The target is the bacterial 3-deoxy-D-manno-octulosonate 8-phosphate phosphatase KdsC.

Target sequence: MVAMDVDGVLTDGGVFYSEEGEALKRFHMRDGMGIVKLQKAGLLTAIVTTESTAFSTRRAEKLHIAEVHTGITQKLDVLKDMCQRHQLSLTEVCFIGDDINDLEALKAVGFACSVADGSEGPRQASHYVTTVKGGQGAVREVCDLILRAKADNPG

Starting minibinder sequence: MESLSSEALVRALKRIFSGEGVDAYPDPKDPDFIIIEFTFDDGVEILLRVPRAELARQARSDARLRAYVERLRARAARQ

Predicted complex (target, then binder):
Amino acid sequence: MVAMDVDGVLTDGGVFYSEEGEALKRFHMRDGMGIVKLQKAGLLTAIVTTESTAFSTRRAEKLHIAEVHTGITQKLDVLKDMCQRHQLSLTEVCFIGDDINDLEALKAVGFACSVADGSEGPRQASHYVTTVKGGQGAVREVCDLILRAKADNPG
Amino acid sequence: MESLSSEALVRALKRIFSGEGVDAYPDPKDPDFIIIEFTFDDGVEILLRVPRAELARQARSDARLRAYVERLRARAARQ
Repeated sequence: MVAMDVDGVLTDGGVFYSEEGEALKRFHMRDGMGIVKLQKAGLLTAIVTTESTAFSTRRAEKLHIAEVHTGITQKLDVLKDMCQRHQLSLTEVCFIGDDINDLEALKAVGFACSVADGSEGPRQASHYVTTVKGGQGAVREVCDLILRAKADNPG
Repeated sequence: MESLSSEALVRALKRIFSGEGVDAYPDPKDPDFIIIEFTFDDGVEILLRVPRAELARQARSDARLRAYVERLRARAARQ
């Protein structure tokens, strides 16, 4: 399973507010293509985010992401729930994060990833730090790494 | 005054911008907003949350609505 944050991971972390709340998010097409490649290889994909706006839900719908969890404050609890429902252990989970609220999840999963421009704590807690920044293809970099590792271990 | 539905506005936007890297859909959490999605040549994809009433005011003609959305696109590209 590959689970990822939205803000600072799928986006560049920019947040634009209006009187009615958040007005804009920036994504990158390369990340979307990476997620689709994982799914075609039979991997479960998930979004786990603290934000609760329609942007993350719409992006997940467009990409057919299997598990969409918005408005989450305890990301590790959600990962454990998904593992139980899908008969996975946390050792079979890749999590991609960028900030302090991701630390518990990053420390608990079998493959912890951080983006190049993420916070120092998450980067130091991760097994892999991308060379590409969040919202600029960092998720695609992780997707390609996972798929390359699967191809190297055919059996 | 005039109250176009989210569905009517979304259909108009999809028709006007067919093949131009612009898509639209209702905000599933708030019917007073429409999400407009811009795709750019460099792979950047930008989602905007725009008041339905503002789009409805601009939809007095296809030309006016197009001009308004092109201004939104230009502003979003500079972000």

All structures and binding effects here are model predictions, and experiments might show otherwise.

## Mutant 1: E37R, Q79M

Checked in silico, the binder replacements E37R and Q79M look like a large downgrade in predicted binding. Binder E37 originally forms a salt bridge with target K62, and binder Q79 rests against target F16. The mutant cannot be placed reliably on the target. Repulsion between the new arginine and K62 is a plausible cause, though Q79M may contribute. The starting sequence remains the working design.

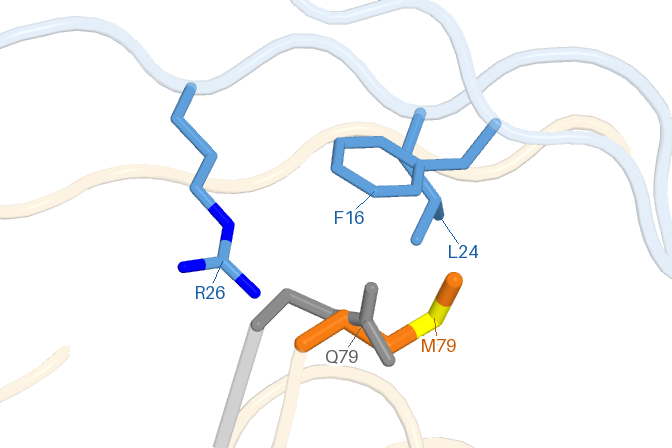
Q79M near target F16, L24 and R26, with the old side chain gray, the new one orange and target residues blue. Dashes in these pictures mark polar contacts in a single prediction; only those that persist from model to model count as bonds in the text.

## Mutant 2: Y25F, P28K

Introduced together, Y25F and P28K are a predicted improvement for binding. Binder position 25 loses its hydrogen bond to target R58 but keeps its ring against that residue. Binder position 28 exchanges contact with target A54 for a salt bridge to target E61, which may outweigh the lost bond. Both replacements enter the working design.

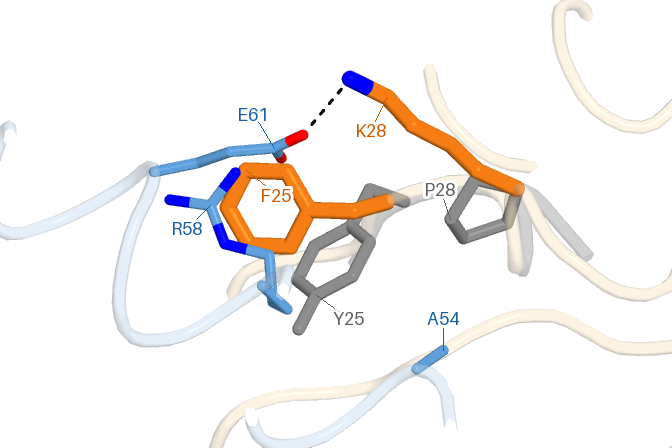
Y25F and P28K with target A54, R58 and E61.

## Mutant 3: F25R, F33W, D42Q

If F25R, F33W and D42Q go ahead, the working design is expected to remain by far the better binder, so it is kept. No dependable complex emerges. Beforehand, binder F25 lies against target R58, binder D42 grazes target H28, and binder F33 has no stable contact. Placing an arginine beside R58 may be the main difficulty.

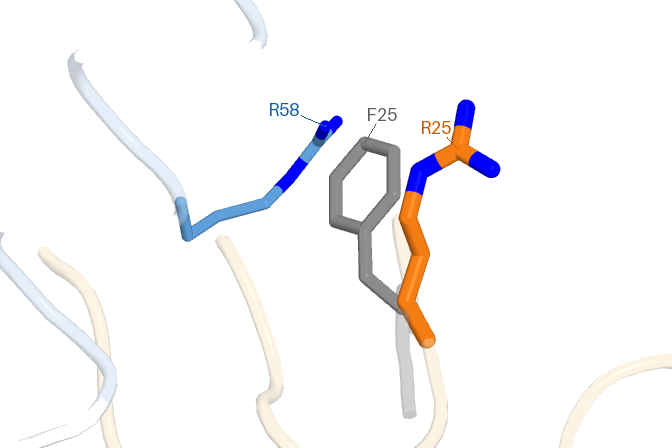
F25R beside target R58.

## Mutant 4: V44A, L48A, E54L

In silico, V44A, L48A and E54L look like a binding upgrade, and all are carried forward. Binder A44 touches the target only lightly, as valine did, and binder A48 still meets target L24, so neither site seems to need bulk. Binder L54 reaches target E22, which the former glutamate may have repelled.

Elsewhere, binder P51 settles against target G21 and E22, and binder R75 gains a salt bridge to E22, while binder Q79 leaves target L24. The benefit may come from this broader adjustment.

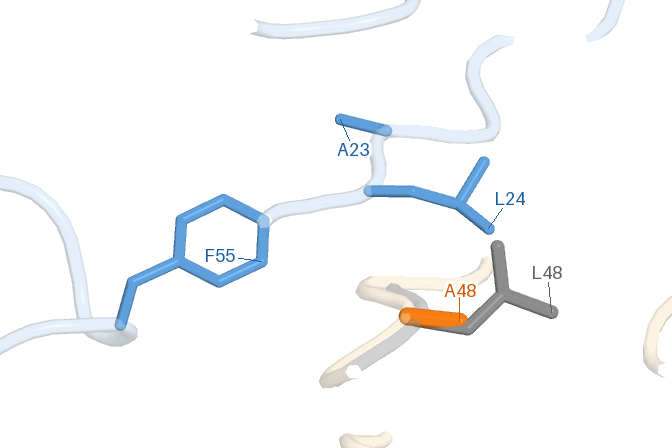
L48A with target A23, L24 and F55.

## Mutant 5: F25Y, G43S, R75I

Introduced into this binder, F25Y, G43S and R75I are a large predicted setback and are dropped. Binder Y25 still contacts target R58, and binder S43 keeps the backbone hydrogen bond with target M29. Binder I75 stays against target F16 but cannot pair with the charge of target E22. Hydrogen bonds from binder D42 and Q79 to target H28 and R26 also disappear, perhaps because serine suits the local backbone less well than glycine.

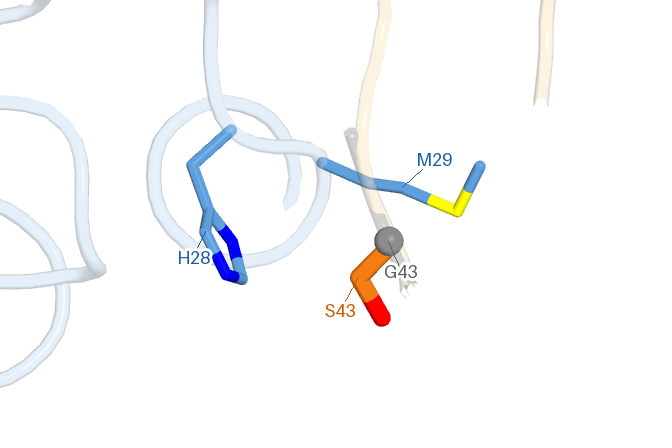
G43S with target H28 and M29.

## Mutant 6: E45D, Q79S

If E45D and Q79S are made, the working design is predicted to bind better than the mutant, so it stands. Binder D45 retains the backbone bond to target F27 and salt bridges to target R59 and K62, but no longer contacts target M29. Binder S79 loses target F16, and binder D42 loses its bond to target H28. The shorter side chains apparently sacrifice useful packing.

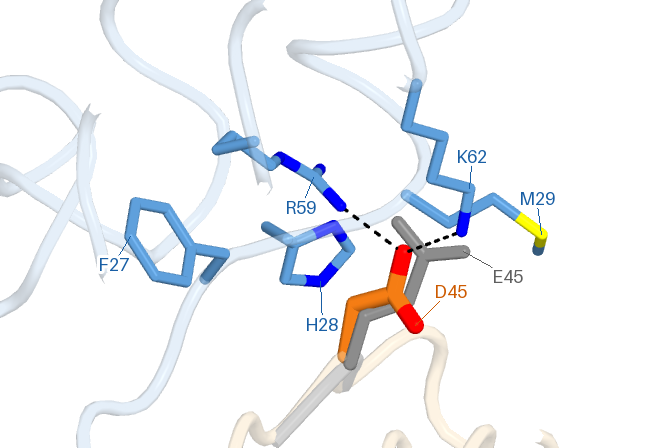
E45D with target F27, M29, R59 and K62.

## Mutant 7: F25Y, I35V, D42E

Checked computationally, F25Y, I35V and D42E look like a large binding downgrade and are discarded. Binder Y25 regains a hydrogen bond to target R58, while binder V35, like isoleucine, only brushes target A54 and R58. Binder E42 loses both the salt bridge to target R26 and the backbone bond to target H28, suggesting that length matters here as well as charge.

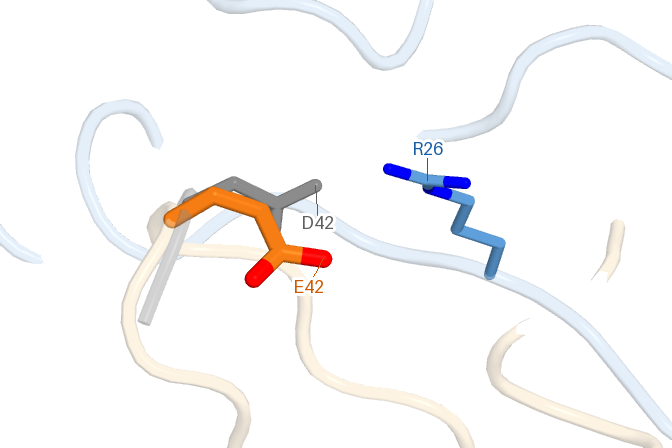
D42E beside target R26.

## Mutant 8: F25R, E45Y, I46A

Introduced together, F25R, E45Y and I46A are a major setback for modelled binding, and none is kept. Binder R25 brings positive charge close to target R58. Binder Y45 still touches target R59 and K62 but forms no salt bridges, and binder A46 gives up isoleucine's packing against target L24 and R26. A new salt bridge between binder E37 and target R58 evidently cannot compensate.

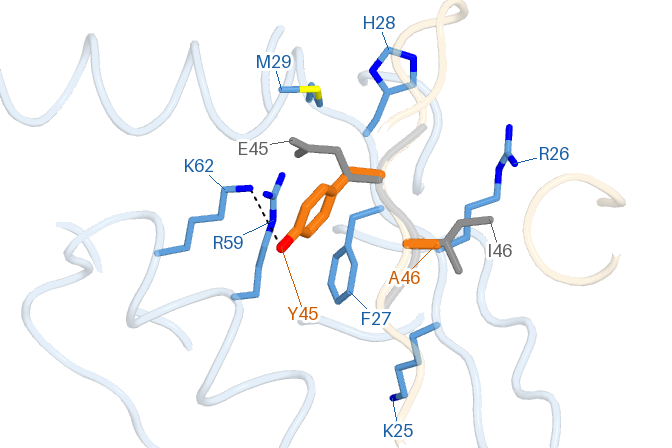
E45Y and I46A with target R26, F27, R59 and K62.

## Mutant 9: F25Y, I35A, L47I

If F25Y, I35A and L47I go ahead, the working design is expected to stay far ahead, so it is retained. Binder Y25 hydrogen-bonds to target R58, and binder I47 keeps leucine's partners, target K25, F27, F55 and R58. Binder A35 loses an already light contact, and bonds from binder K29 and Q79 to target S52 and R26 vanish. Altered packing may shift the binder, but the contacts do not clearly explain so large a loss.

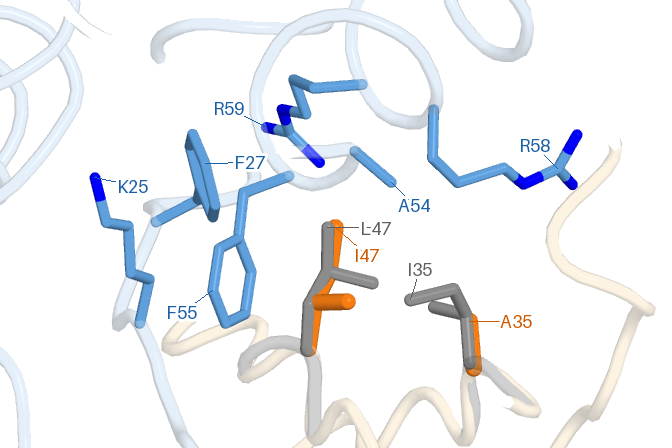
L47I and I35A with target F27, A54, F55 and R58.

## Mutant 10: E45Y, I46A

In silico, E45Y and I46A look like a large binding downgrade even without F25R, and are set aside. Binder Y45 again loses target M29 and the salt bridges to target R59 and K62, while binder A46 contacts target R26 but not L24. The backbone bond to target F27 survives, suggesting that strand pairing needs support from suitable side chains.

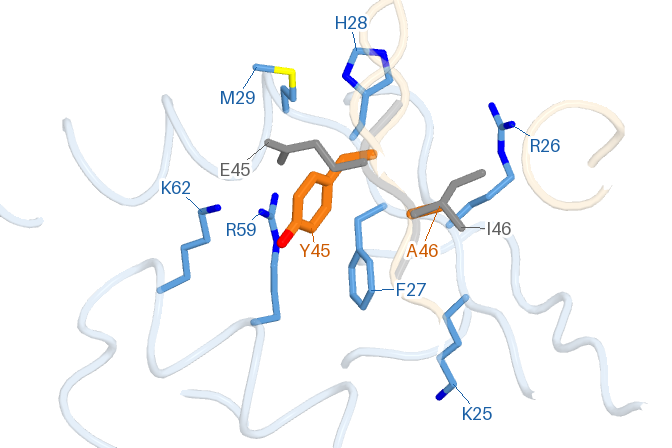
E45Y and I46A with target R26, F27, M29 and R59.

## Mutant 11: E45D, A48I, R49H

Introduced into the working design, E45D, A48I and R49H are a predicted setback and are not adopted. Binder I48 keeps contact with target L24, and binder H49 with target A23 and F55, although binder Q79 loses its bond to target R26. Binder D45 again preserves its salt bridges but misses target M29. This repetition points to glutamate's reach, though neither mutant isolates it.

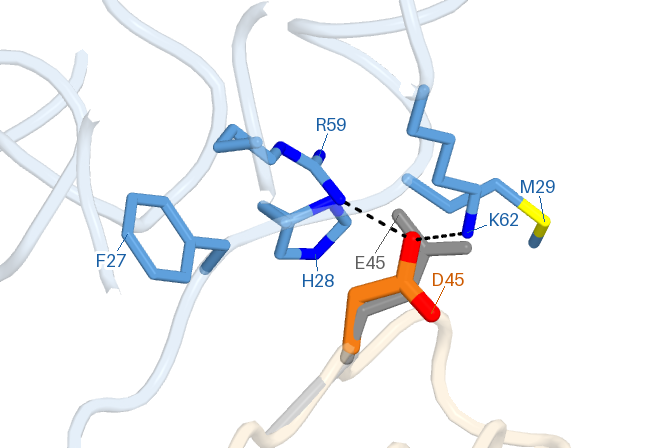
E45D among target F27, M29, R59 and K62.

## Mutant 12: K28R, I35V, L47F

If K28R, I35V and L47F are made, the working design is predicted to be much the better binder, and it stays. Binder R28 maintains the salt bridge to target E61, and binder V35 skims target A54. Binder F47 adds target R59 to its contacts, yet binder D42 and Q79 lose their bonds to target H28 and R26. The larger ring may displace the binder despite touching more of the target.

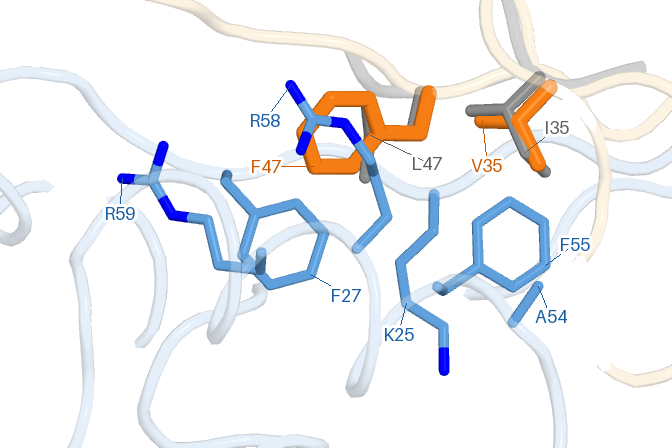
L47F and I35V with target F27, A54, F55, R58 and R59.

## Mutant 13: E45A, R49K, R75A

Checked in silico, E45A, R49K and R75A look like a severe binding downgrade and are rejected. The mutant has no trustworthy bound arrangement. Alanines cannot reproduce the salt bridges from binder E45 to target R59 and K62, or from binder R75 to target E22. Those losses seem likelier causes than the conservative change at binder R49, which had contacted target A23 and F55.

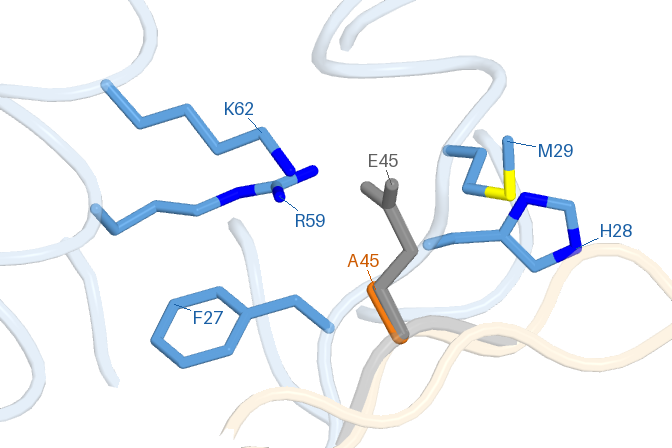
E45A with target F27, M29, R59 and K62.

## Mutant 14: S3H, I34V, I46V

Introduced together, S3H, I34V and I46V improve predicted binding and join the working design. Binder positions 3 and 34 have no persistent target contact before or after. Binder V46 lies against target L24 and R26 just as isoleucine did, so a smaller branched side chain appears sufficient. The contacts do not explain the gain.

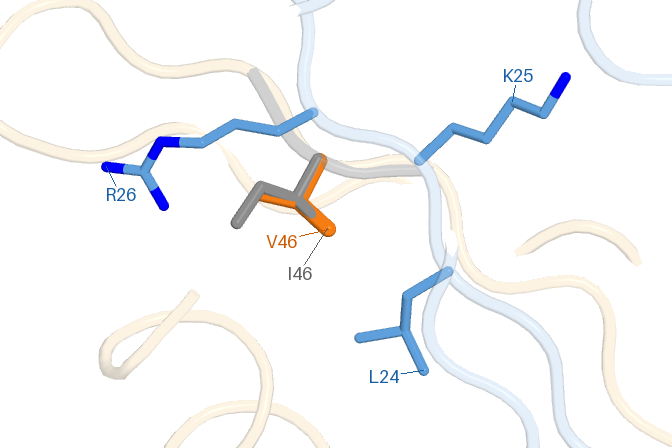
I46V with target L24, K25 and R26.

## Mutant 15: V46F, L47Q, P51T

If V46F, L47Q and P51T go ahead, the working design is expected to bind far better than the mutant, so it is unchanged. Binder F46 loses target L24, binder T51 leaves target G21 and E22, and binder R75 loses its salt bridge. Binder Q47 keeps leucine's contacts but sets a polar amide against target F27 and F55, probably a poor match for their nonpolar rings.

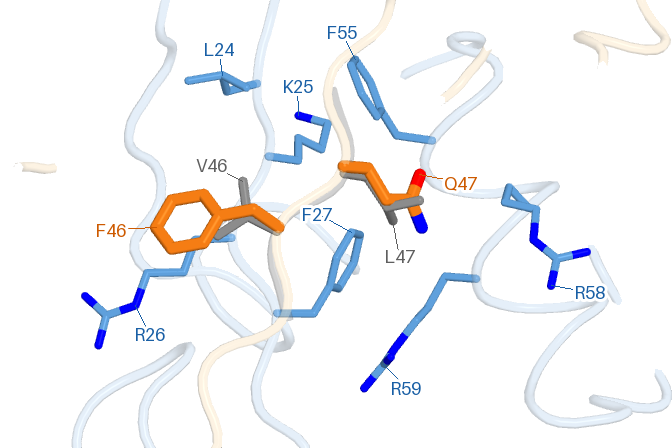
L47Q and V46F with target L24, R26, F27 and F55.

## Mutant 16: K28H, P51L

In silico, K28H and P51L look like a wash for binding and are not taken up. The binder's new histidine only grazes target E61, losing lysine's salt bridge, and binder L51 leaves target G21 and E22. Binder L54 and R75 also release E22, while binder V50 picks it up and R75 meets target S18. These peripheral contacts therefore seem dispensable or exchangeable.

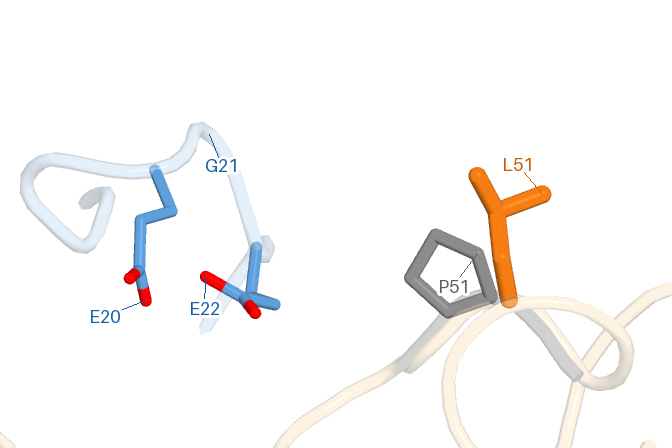
P51L with target E20, G21 and E22.

## Mutant 17: A44G, E45S, Y68F

Introduced into this binder, A44G, E45S and Y68F are a large predicted setback and are dropped. The binding mode becomes uncertain. Glycine removes the binder methyl that met target R26, serine cannot supply the salt bridges to target R59 and K62, and phenylalanine lacks the hydroxyl that bonded to target E22. Any of these could contribute.

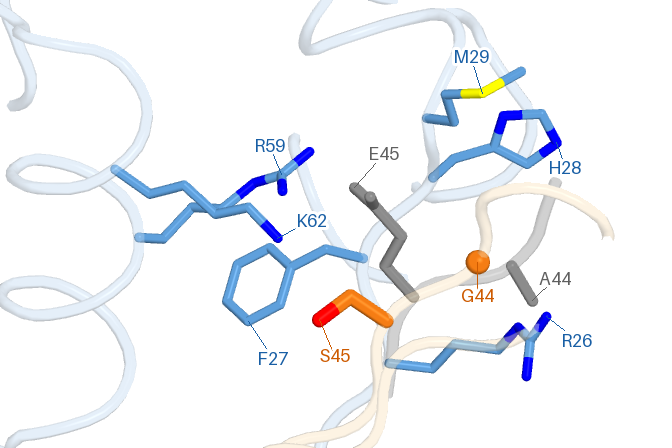
E45S and A44G with target R26, F27, R59 and K62.

## Mutant 18: K29Q, E37R, R75M

If K29Q, E37R and R75M are made, the working design is predicted to remain far superior, and it is kept. Binder Q29 trades hydrogen bonds to target S52 and T70 for one to the target A54 backbone. Binder M75 exchanges the salt bridge to target E22 for contact with target F16. Binder R37 replaces an attraction to target K62 with positive charge near both K62 and target R58, supporting the repulsion inferred for mutant 1.

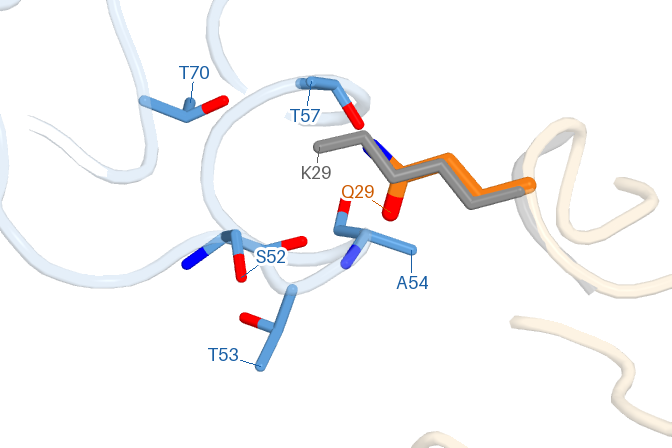
K29Q with target S52, A54 and T70.

## Mutant 19: G43M, P51H, R75S

Checked computationally, G43M, P51H and R75S look like a large binding downgrade and are discarded. No convincing complex is obtained. Previously, binder G43 bonded to the target M29 backbone, while binder P51 and R75 engaged target E22. Since mutant 16 tolerates losing those E22 contacts, suspicion falls on replacing glycine, although that change is not isolated.

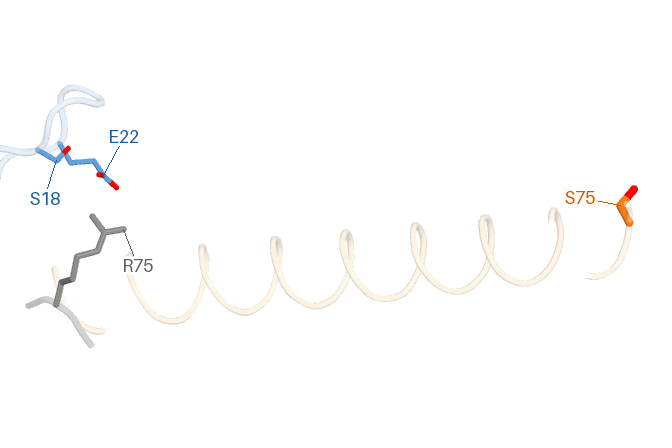
R75S with target S18 and E22, the mutant superimposed on the working design's pose.

## What the target asks of a binder

The best design is mutant 14, which carries S3H, Y25F, P28K, I34V, V44A, I46V, L48A and E54L. It is predicted to bind far better than the starting design, with a confidently modelled interface.

Final sequence: MEHLSSEALVRALKRIFSGEGVDAFPDKKDPDFVIIEFTFDDGAEVLARVPRALLARQARSDARLRAYVERLRARAARQ

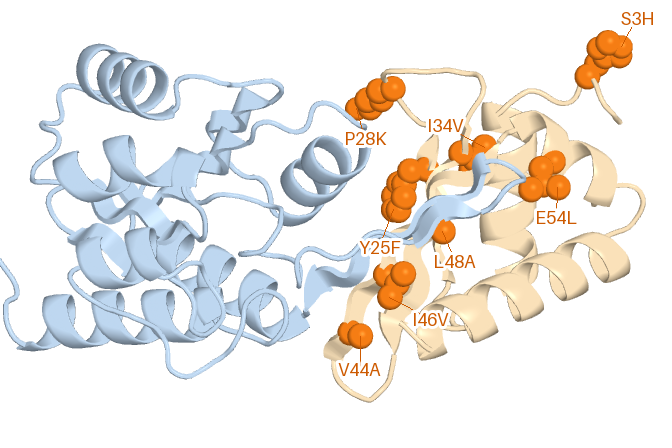
The final complex, with the target pale blue, the binder pale orange and side chains that differ from the start as orange spheres.

The predictions favor a binder strand whose positions 43, 45, 47 and 49 pair with the backbone of target M29, F27, K25 and A23. Side-chain preferences are inferences, because every mutant combines replacements. Along this binder strand they point to glycine at 43, glutamate at 45 to reach target M29, R59 and K62, a branched aliphatic residue at 46 against target L24 and R26, and leucine at 47 against target F27, F55 and R58. Alanine suffices at binder positions 44 and 48.

Around the strand, the predictions favor binder E37 opposite target K62, binder D42 opposite target R26, and binder F25 against target R58. Binder K28 near target E61, and binder P51, L54 and R75 near target E22, make contacts that accompany gains but appear more negotiable. The predictions disfavor positive charge at binder positions 25 and 37, a shortened or uncharged residue at 45, alanine or phenylalanine at 46, and changes of shape or polarity at 47.